Interviewer: The target is bacterial NADH-quinone oxidoreductase subunit NuoE: MAPVDHGHVIPLLQAIQTEYGYLPREVVVDVAARTAIPPSHLFGVATFYAQFHLEEHGRHSVRVCKGTACHVRGRQAIQEAINEELGIEPGETTEDRRFTLETVACLGTCFLAPVVMVDHDYYGTVNAGKVGDILSPYE

The starting nanobody, numbered sequentially along its chain, is: QLQLVESGGGLVQAGGSLRLSCTASGSTEYEGWFRQGPGKEREFVAYINVGSGDTYYADSVKGRFTISRDNAKNTLYLQMNSLKSEDTAVYYCAALRSEDDAKLVWGKGTRVTVSS

Predicted complex (target, then binder):
Amino acid sequence: MAPVDHGHVIPLLQAIQTEYGYLPREVVVDVAARTAIPPSHLFGVATFYAQFHLEEHGRHSVRVCKGTACHVRGRQAIQEAINEELGIEPGETTEDRRFTLETVACLGTCFLAPVVMVDHDYYGTVNAGKVGDILSPYE
Amino acid sequence: QLQLVESGGGLVQAGGSLRLSCTASGSTEYEGWFRQGPGKEREFVAYINVGSGDTYYADSVKGRFTISRDNAKNTLYLQMNSLKSEDTAVYYCAALRSEDDAKLVWGKGTRVTVSS
């Protein structure tokens, strides 16, 4: 069932997510208390809309193509370099919440393999030596 | 710095045709088209290797869309035929300057609306 009152709740949740990168349970509960909004209402809106992250999520998303062409063109070496640079495995978020590492099956861009996507930026023909330089501008 | 300027978008009826253009301000190794429909993520449409002339197409557009390039004008084209309502999107020109410069460069996009 869709939440009944979105008018002021969505901007509030957006402000929390801008500050923290996601919606920490304890912060949402604290904000609920401060604004006299029931916590169930805030969480109801947060779970209804896909834009909100209730679990730790980095400020930046890193995606590595898992398509067949990327395997042939050194995807494993690129994946390992990213894991090493960030200190995490796919599906995880860095301790400082800077990056969340994802893996996608195919980005439709196998002709540029290996392909790494950071947020909405595409990087094609990536080699392991470039990983640090690619990630460094994303604070 | 490389700049990409798209043109040719507009309103067209289903089953119709439209041709998009993209002029690049400098040299590129790969050029292509992506599109972003309402409420969707940006998706690949078609791509060309500037040197070899090899072309690649998303399955959803194969047989209907043709990518081509006029090397003398440094201009990329997308011929779109048999348009469907699901082809409605902002179409973006994209290019890779060289393999050493891994980041794709994007144009500002041109809007295509397919009405029934």

Every structure and binding verdict here comes from computation, not measurement.

Would the N49->D/A102->Y mutant be preferred over the starting template?

Designer: No, neither is predicted to bind better, so the template stays. Binder position 49 makes no lasting contact either way. Tyrosine keeps alanine's contacts with target Y123 and G124 and adds T125, V126, N127 and K130, but binder D100 loses its backbone hydrogen bond to target K130.

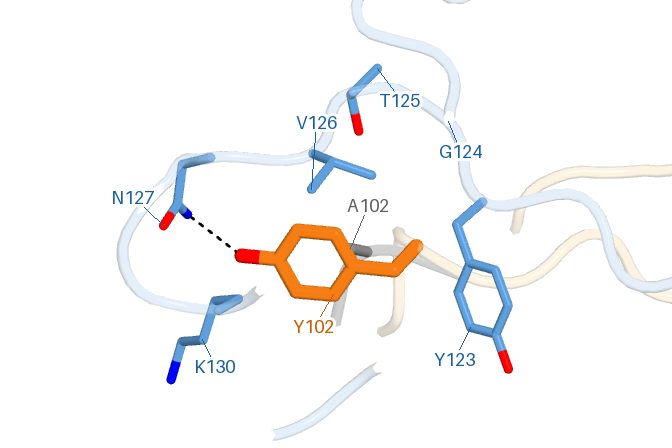
A102->Y beside target Y123 to N127 and K130, with the old side chain gray, the new one orange and target residues blue. These views use one predicted model apiece and draw its polar contacts as dashes; a bond that most other predictions lack is treated as absent in the text.

Interviewer: Does binding survive D100->E intact?

Designer: Yes, it is predicted intact, with no gain to keep. Glutamate retains the negative charge but only grazes target K130, where aspartate has a backbone hydrogen bond. That bond seems dispensable.

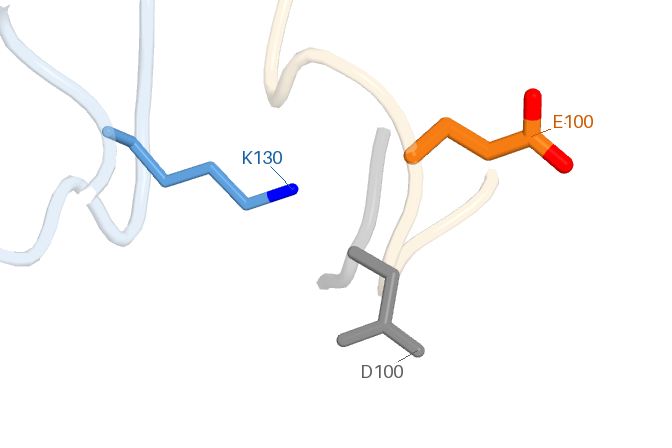
D100->E beside target K130.

Interviewer: Is L96->T/D100->Y predicted to strengthen or weaken binding?

Designer: To weaken it greatly. In the template, L96 brushes target L112 and T125, and D100 bonds to target K130. The mutant cannot be placed reliably, so its contacts offer no explanation, and neither substitution can be blamed alone.

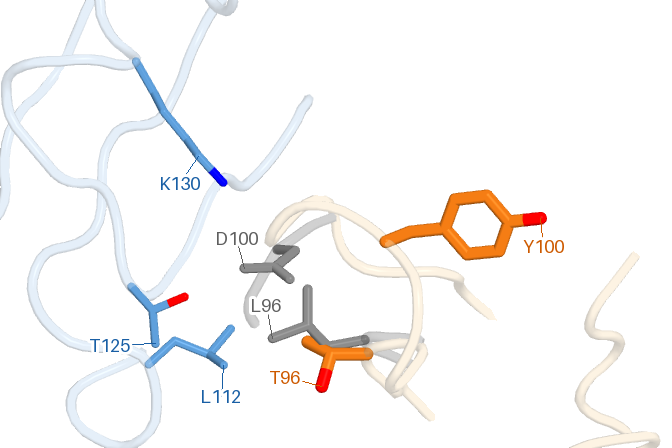
L96->T/D100->Y with target L112, T125 and K130.

Interviewer: Consider Y30->M/Y47->K. Does it raise, lower or preserve binding?

Designer: It lowers predicted binding. The two tyrosines together cover target F111 and L112. The mutant's placement is uncertain, but removing both rings and bringing a charge to that hydrophobic patch is plausibly costly.

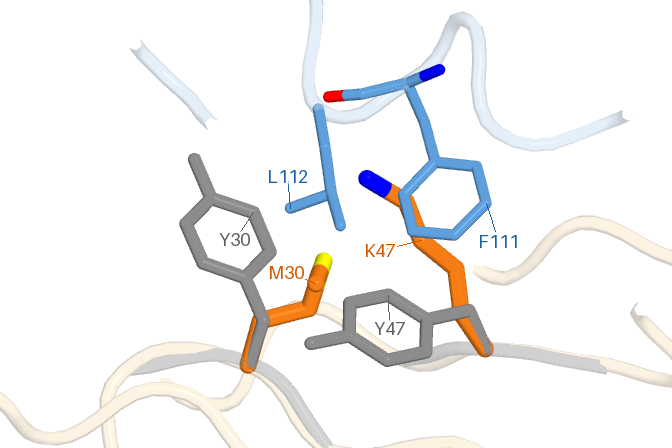
Y30->M/Y47->K laid onto the template's pose, with target F111 and L112.

Interviewer: Does K103->Y make the association less stable?

Designer: Yes, it is predicted to be far less stable. The lysine lies against target Y123 and forms a salt bridge with target D121. No dependable arrangement emerges for the mutant, but neutral tyrosine cannot replace that charge pair, which likely explains the loss.

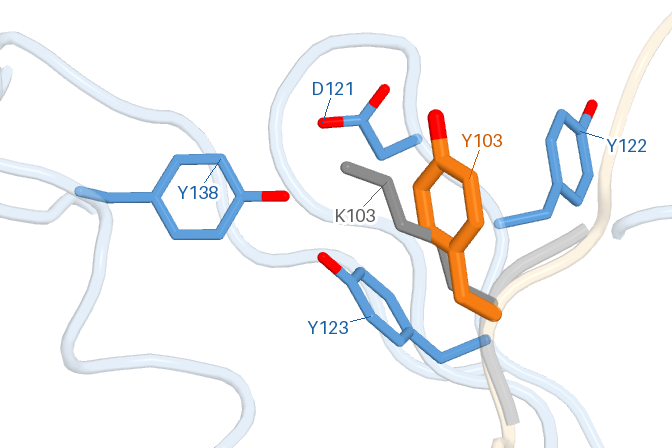
K103->Y with target D121, Y122, Y123 and Y138.

Interviewer: Would D54->E/A102->Y be preferred over the template?

Designer: No, they are predicted to bind about equally. Neither acid at binder position 54 steadily touches the target. Tyrosine again spreads onto target T125, V126 and K130 while binder D100 loses its bond, so a broader footprint need not mean a gain.

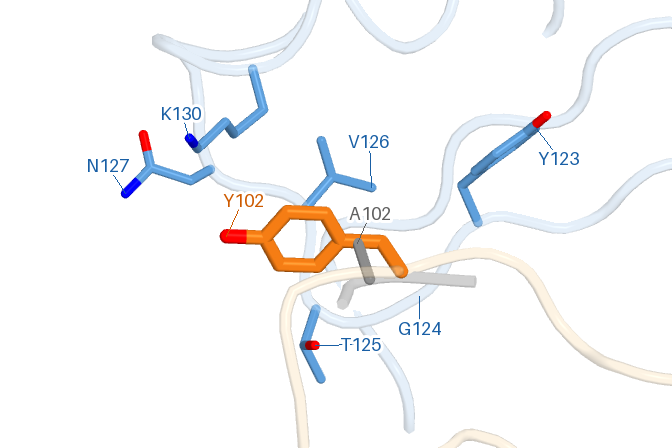
A102->Y with target Y123 to N127 and K130.

Interviewer: Does binding survive Y47->H/Y56->W intact?

Designer: Yes, as modelled, and the template stands. Histidine keeps target F111 but loses L112, while tryptophan gives up its position's contact with F111. Binder L96 now meets target L112, perhaps compensating.

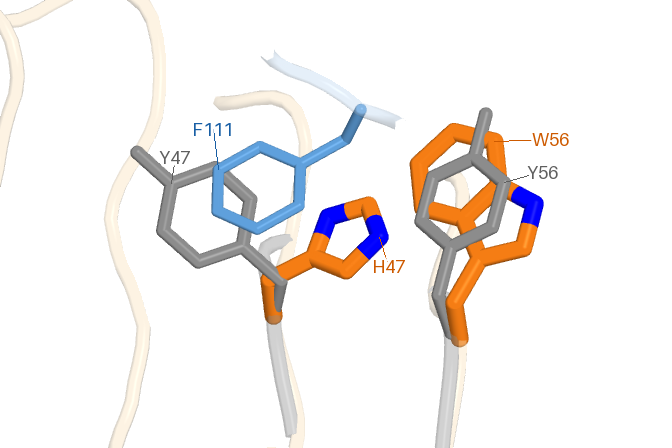
Y47->H/Y56->W near target F111, with the old binder laid onto the new pose.

Interviewer: Is Y56->P predicted to strengthen or weaken binding?

Designer: Neither; predicted binding stays about the same. Proline touches target F111 as tyrosine does, suggesting that this contact needs no aromatic ring.

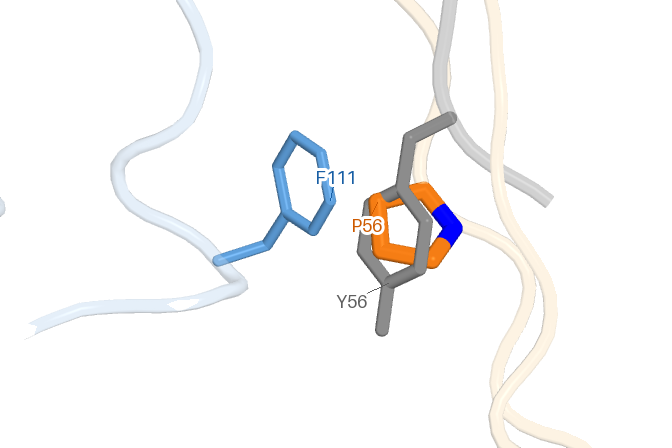
Y56->P beside target F111.

Interviewer: Consider A102->S/L104->Y. Does it raise, lower or preserve binding?

Designer: It raises predicted binding, and this mutant becomes the template. Both positions keep their backbone pairing with target G124 and Y122. Serine, with its hydroxyl, adds hydrogen bonds to target K130 and the G124 backbone. Tyrosine trades leucine's contact with target L112 for F111 and Y123, and hydrogen-bonds to the F111 backbone. The new polar contacts may help, but the substitutions arrive together, so neither takes sole credit.

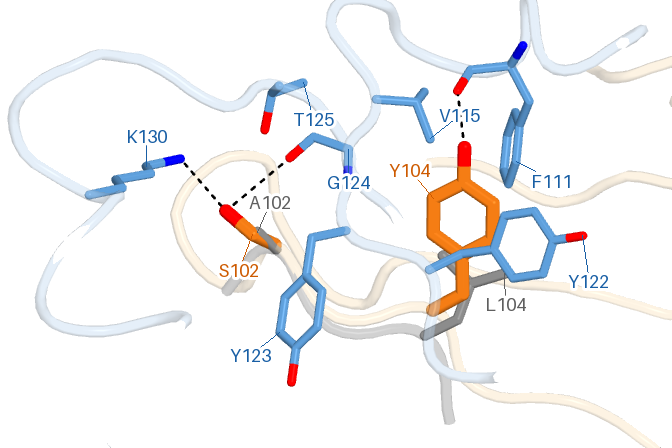
A102->S/L104->Y with target F111, Y122, Y123, G124 and K130.

Interviewer: Does L96->W make the association less stable?

Designer: No, computed stability is about the same, so leucine stays. Tryptophan keeps target L112, reaches G124 and T125, and hydrogen-bonds to the G124 backbone. Binder F44 and E99 lose backbone bonds to target G108 and T125, possibly cancelling the benefit.

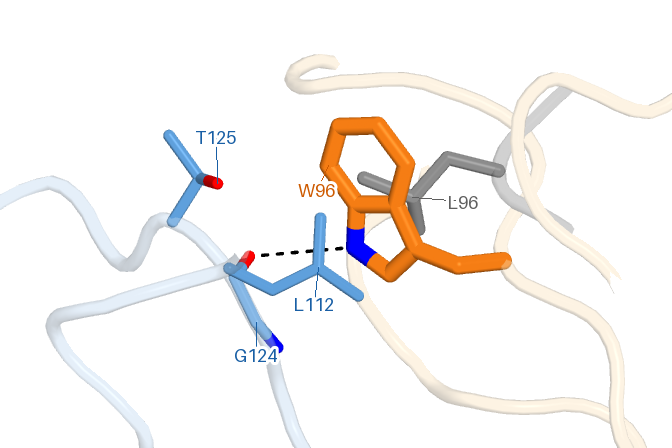
L96->W with target L112, G124 and T125.

Interviewer: Would L96->K be preferred over the template?

Designer: No, the template is predicted to bind better. Lysine loses leucine's contact with target L112 and only skims G124 and T125, and the binder shifts. A charge seems poorly suited beside that hydrophobic surface.

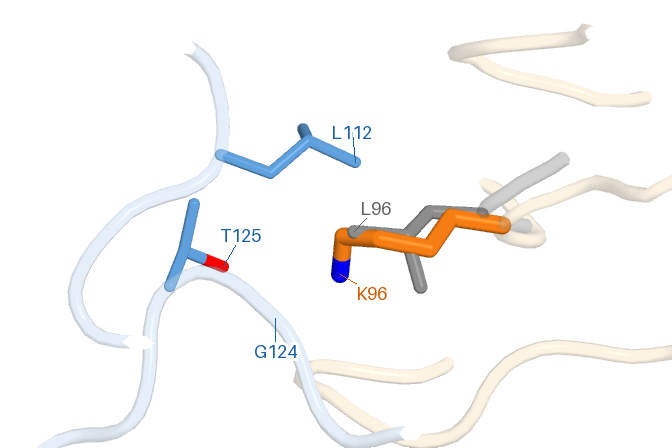
L96->K with target L112, G124 and T125.

Interviewer: Does binding survive Y104->I intact?

Designer: No, it weakens in the prediction. Isoleucine keeps the backbone pairing with target Y122 and touches L112, but loses tyrosine's contacts with F111 and Y123. The salt bridge from binder E41 to target R63 also disappears.

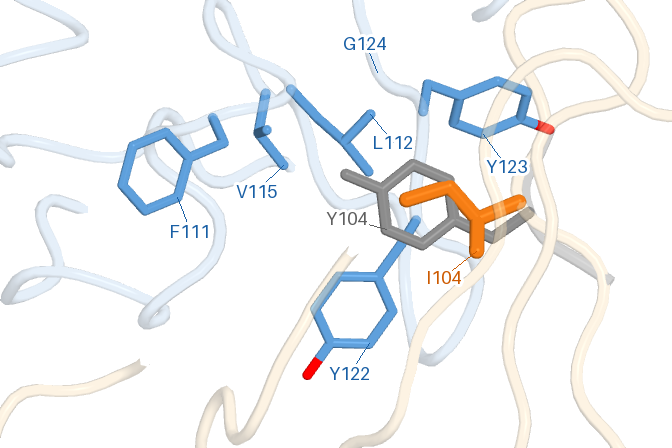
Y104->I with target F111, L112, Y122 and Y123.

Interviewer: Is Y47->F predicted to strengthen or weaken binding?

Designer: To strengthen it, so F47 joins the template. Both rings rest against target F111, and dropping the hydroxyl may suit that nonpolar neighbour. Elsewhere, binder Y56 gains contact with target F111 while binder Y104 loses its hydrogen bond there, among other rearrangements, so the contacts give no single cause.

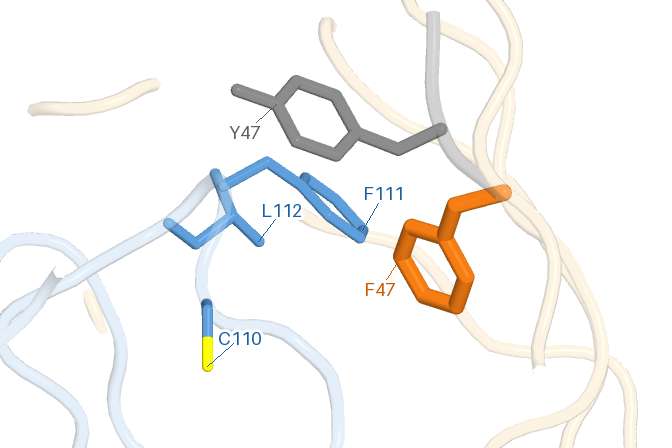
Y47->F with target C110, F111 and L112.

Interviewer: Consider Y104->L. Does it raise, lower or preserve binding?

Designer: It preserves predicted binding, and tyrosine stays. In this template, tyrosine hydrogen-bonds to target T109 and touches L112, Y122 and Y123. Leucine keeps only the contact and backbone pairing with Y122, which apparently suffice here.

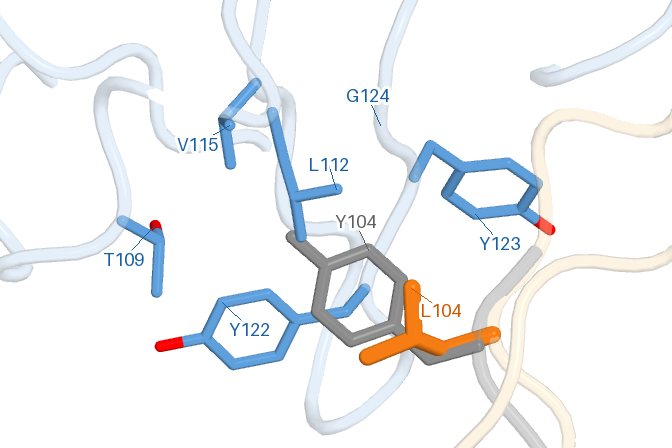
Y104->L with target T109, L112, Y122 and Y123.

Interviewer: On this template, does L96->W make the association less stable?

Designer: No, it is predicted to become more stable, and W96 enters the template. Where leucine touches only target L112, the larger ring again adds G124, T125 and a hydrogen bond to the G124 backbone. The same substitution is neutral alongside binder Y47, so context matters. Perhaps it costs less now because the bond from binder F44 to target G108 is already gone.

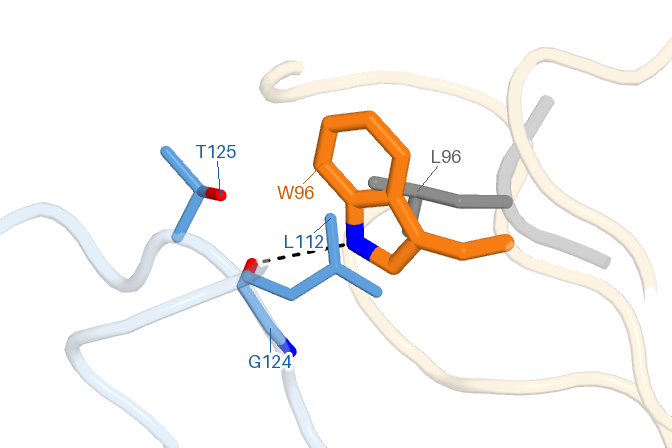
L96->W with target L112, G124 and T125.

Interviewer: Would Y104->I be preferred over this template?

Designer: No, the template is predicted to bind far better. Isoleucine keeps target L112 and Y122 but loses T109 and Y123. The binder shifts, and its Y30 leaves target F111 and L112. Since leucine is tolerated in the previous template, losing the ring may not be the whole cause; isoleucine's branching near the backbone may fit poorly.

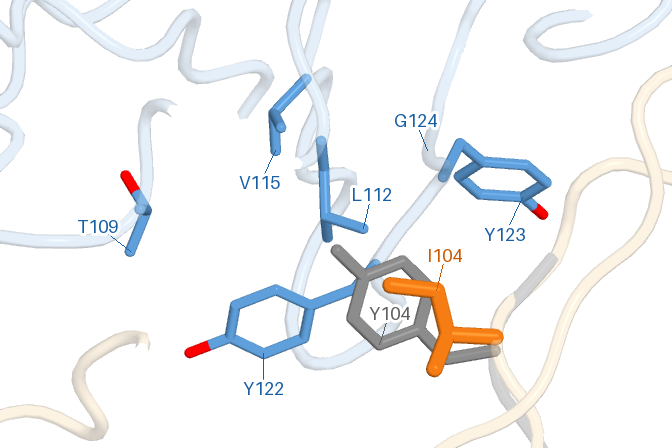
Y104->I with target T109, L112, Y122 and Y123.

Interviewer: Does binding survive Y56->F intact?

Designer: Yes, it is predicted intact, and the template is unchanged. Either ring meets target F111, so the hydroxyl appears unimportant.

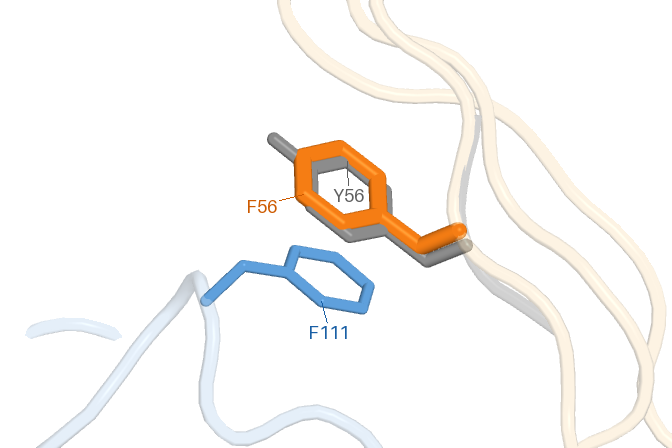
Y56->F beside target F111.

Interviewer: Which design comes out best overall?

Designer: The one carrying Y47->F/L96->W/A102->S/L104->Y: QLQLVESGGGLVQAGGSLRLSCTASGSTEYEGWFRQGPGKEREFVAFINVGSGDTYYADSVKGRFTISRDNAKNTLYLQMNSLKSEDTAVYYCAAWRSEDDSKYVWGKGTRVTVSS

It is predicted to bind far better than the start, with moderate confidence in the modelled interface.

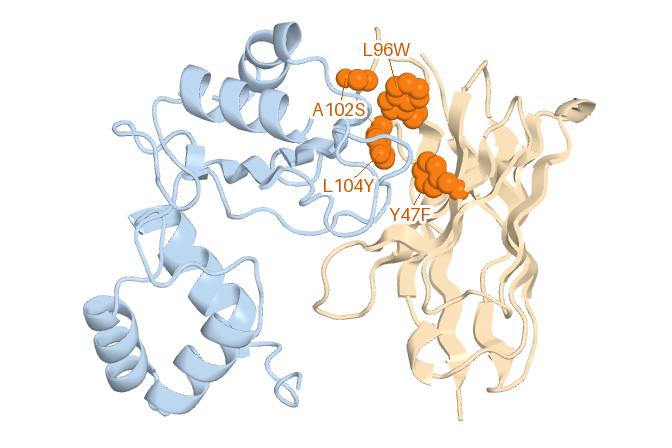
The whole final complex, with the target pale blue, the binder pale orange and side chains that differ from the start as orange spheres.

Interviewer: What does this target want from a binder?

Designer: The predictions favor hydrophobic, mostly aromatic cover for target F111 and L112, supplied by binder Y30, F44, F47 and W96. Phenylalanine is preferred to tyrosine at 47, and with it present, tryptophan is preferred to leucine at 96.

They also favor binder residues 102 to 104 running along the target strand from D121 to G124, held by backbone hydrogen bonds. That calls for lysine at 103 to pair with target D121, flanked by serine at 102 and tyrosine at 104, though leucine can serve at 104 in at least one setting. Binder F34 and W106 meet target Y122, and binder E41 pairs with target R63, but these positions, like F44, go untested.

Binder position 56 tolerates varied side chains, and extra bulk at 102 shows no predicted benefit. The predictions argue against tyrosine in place of K103, lysine at 96, isoleucine at 104, and the pairs Y30->M/Y47->K and L96->T/D100->Y.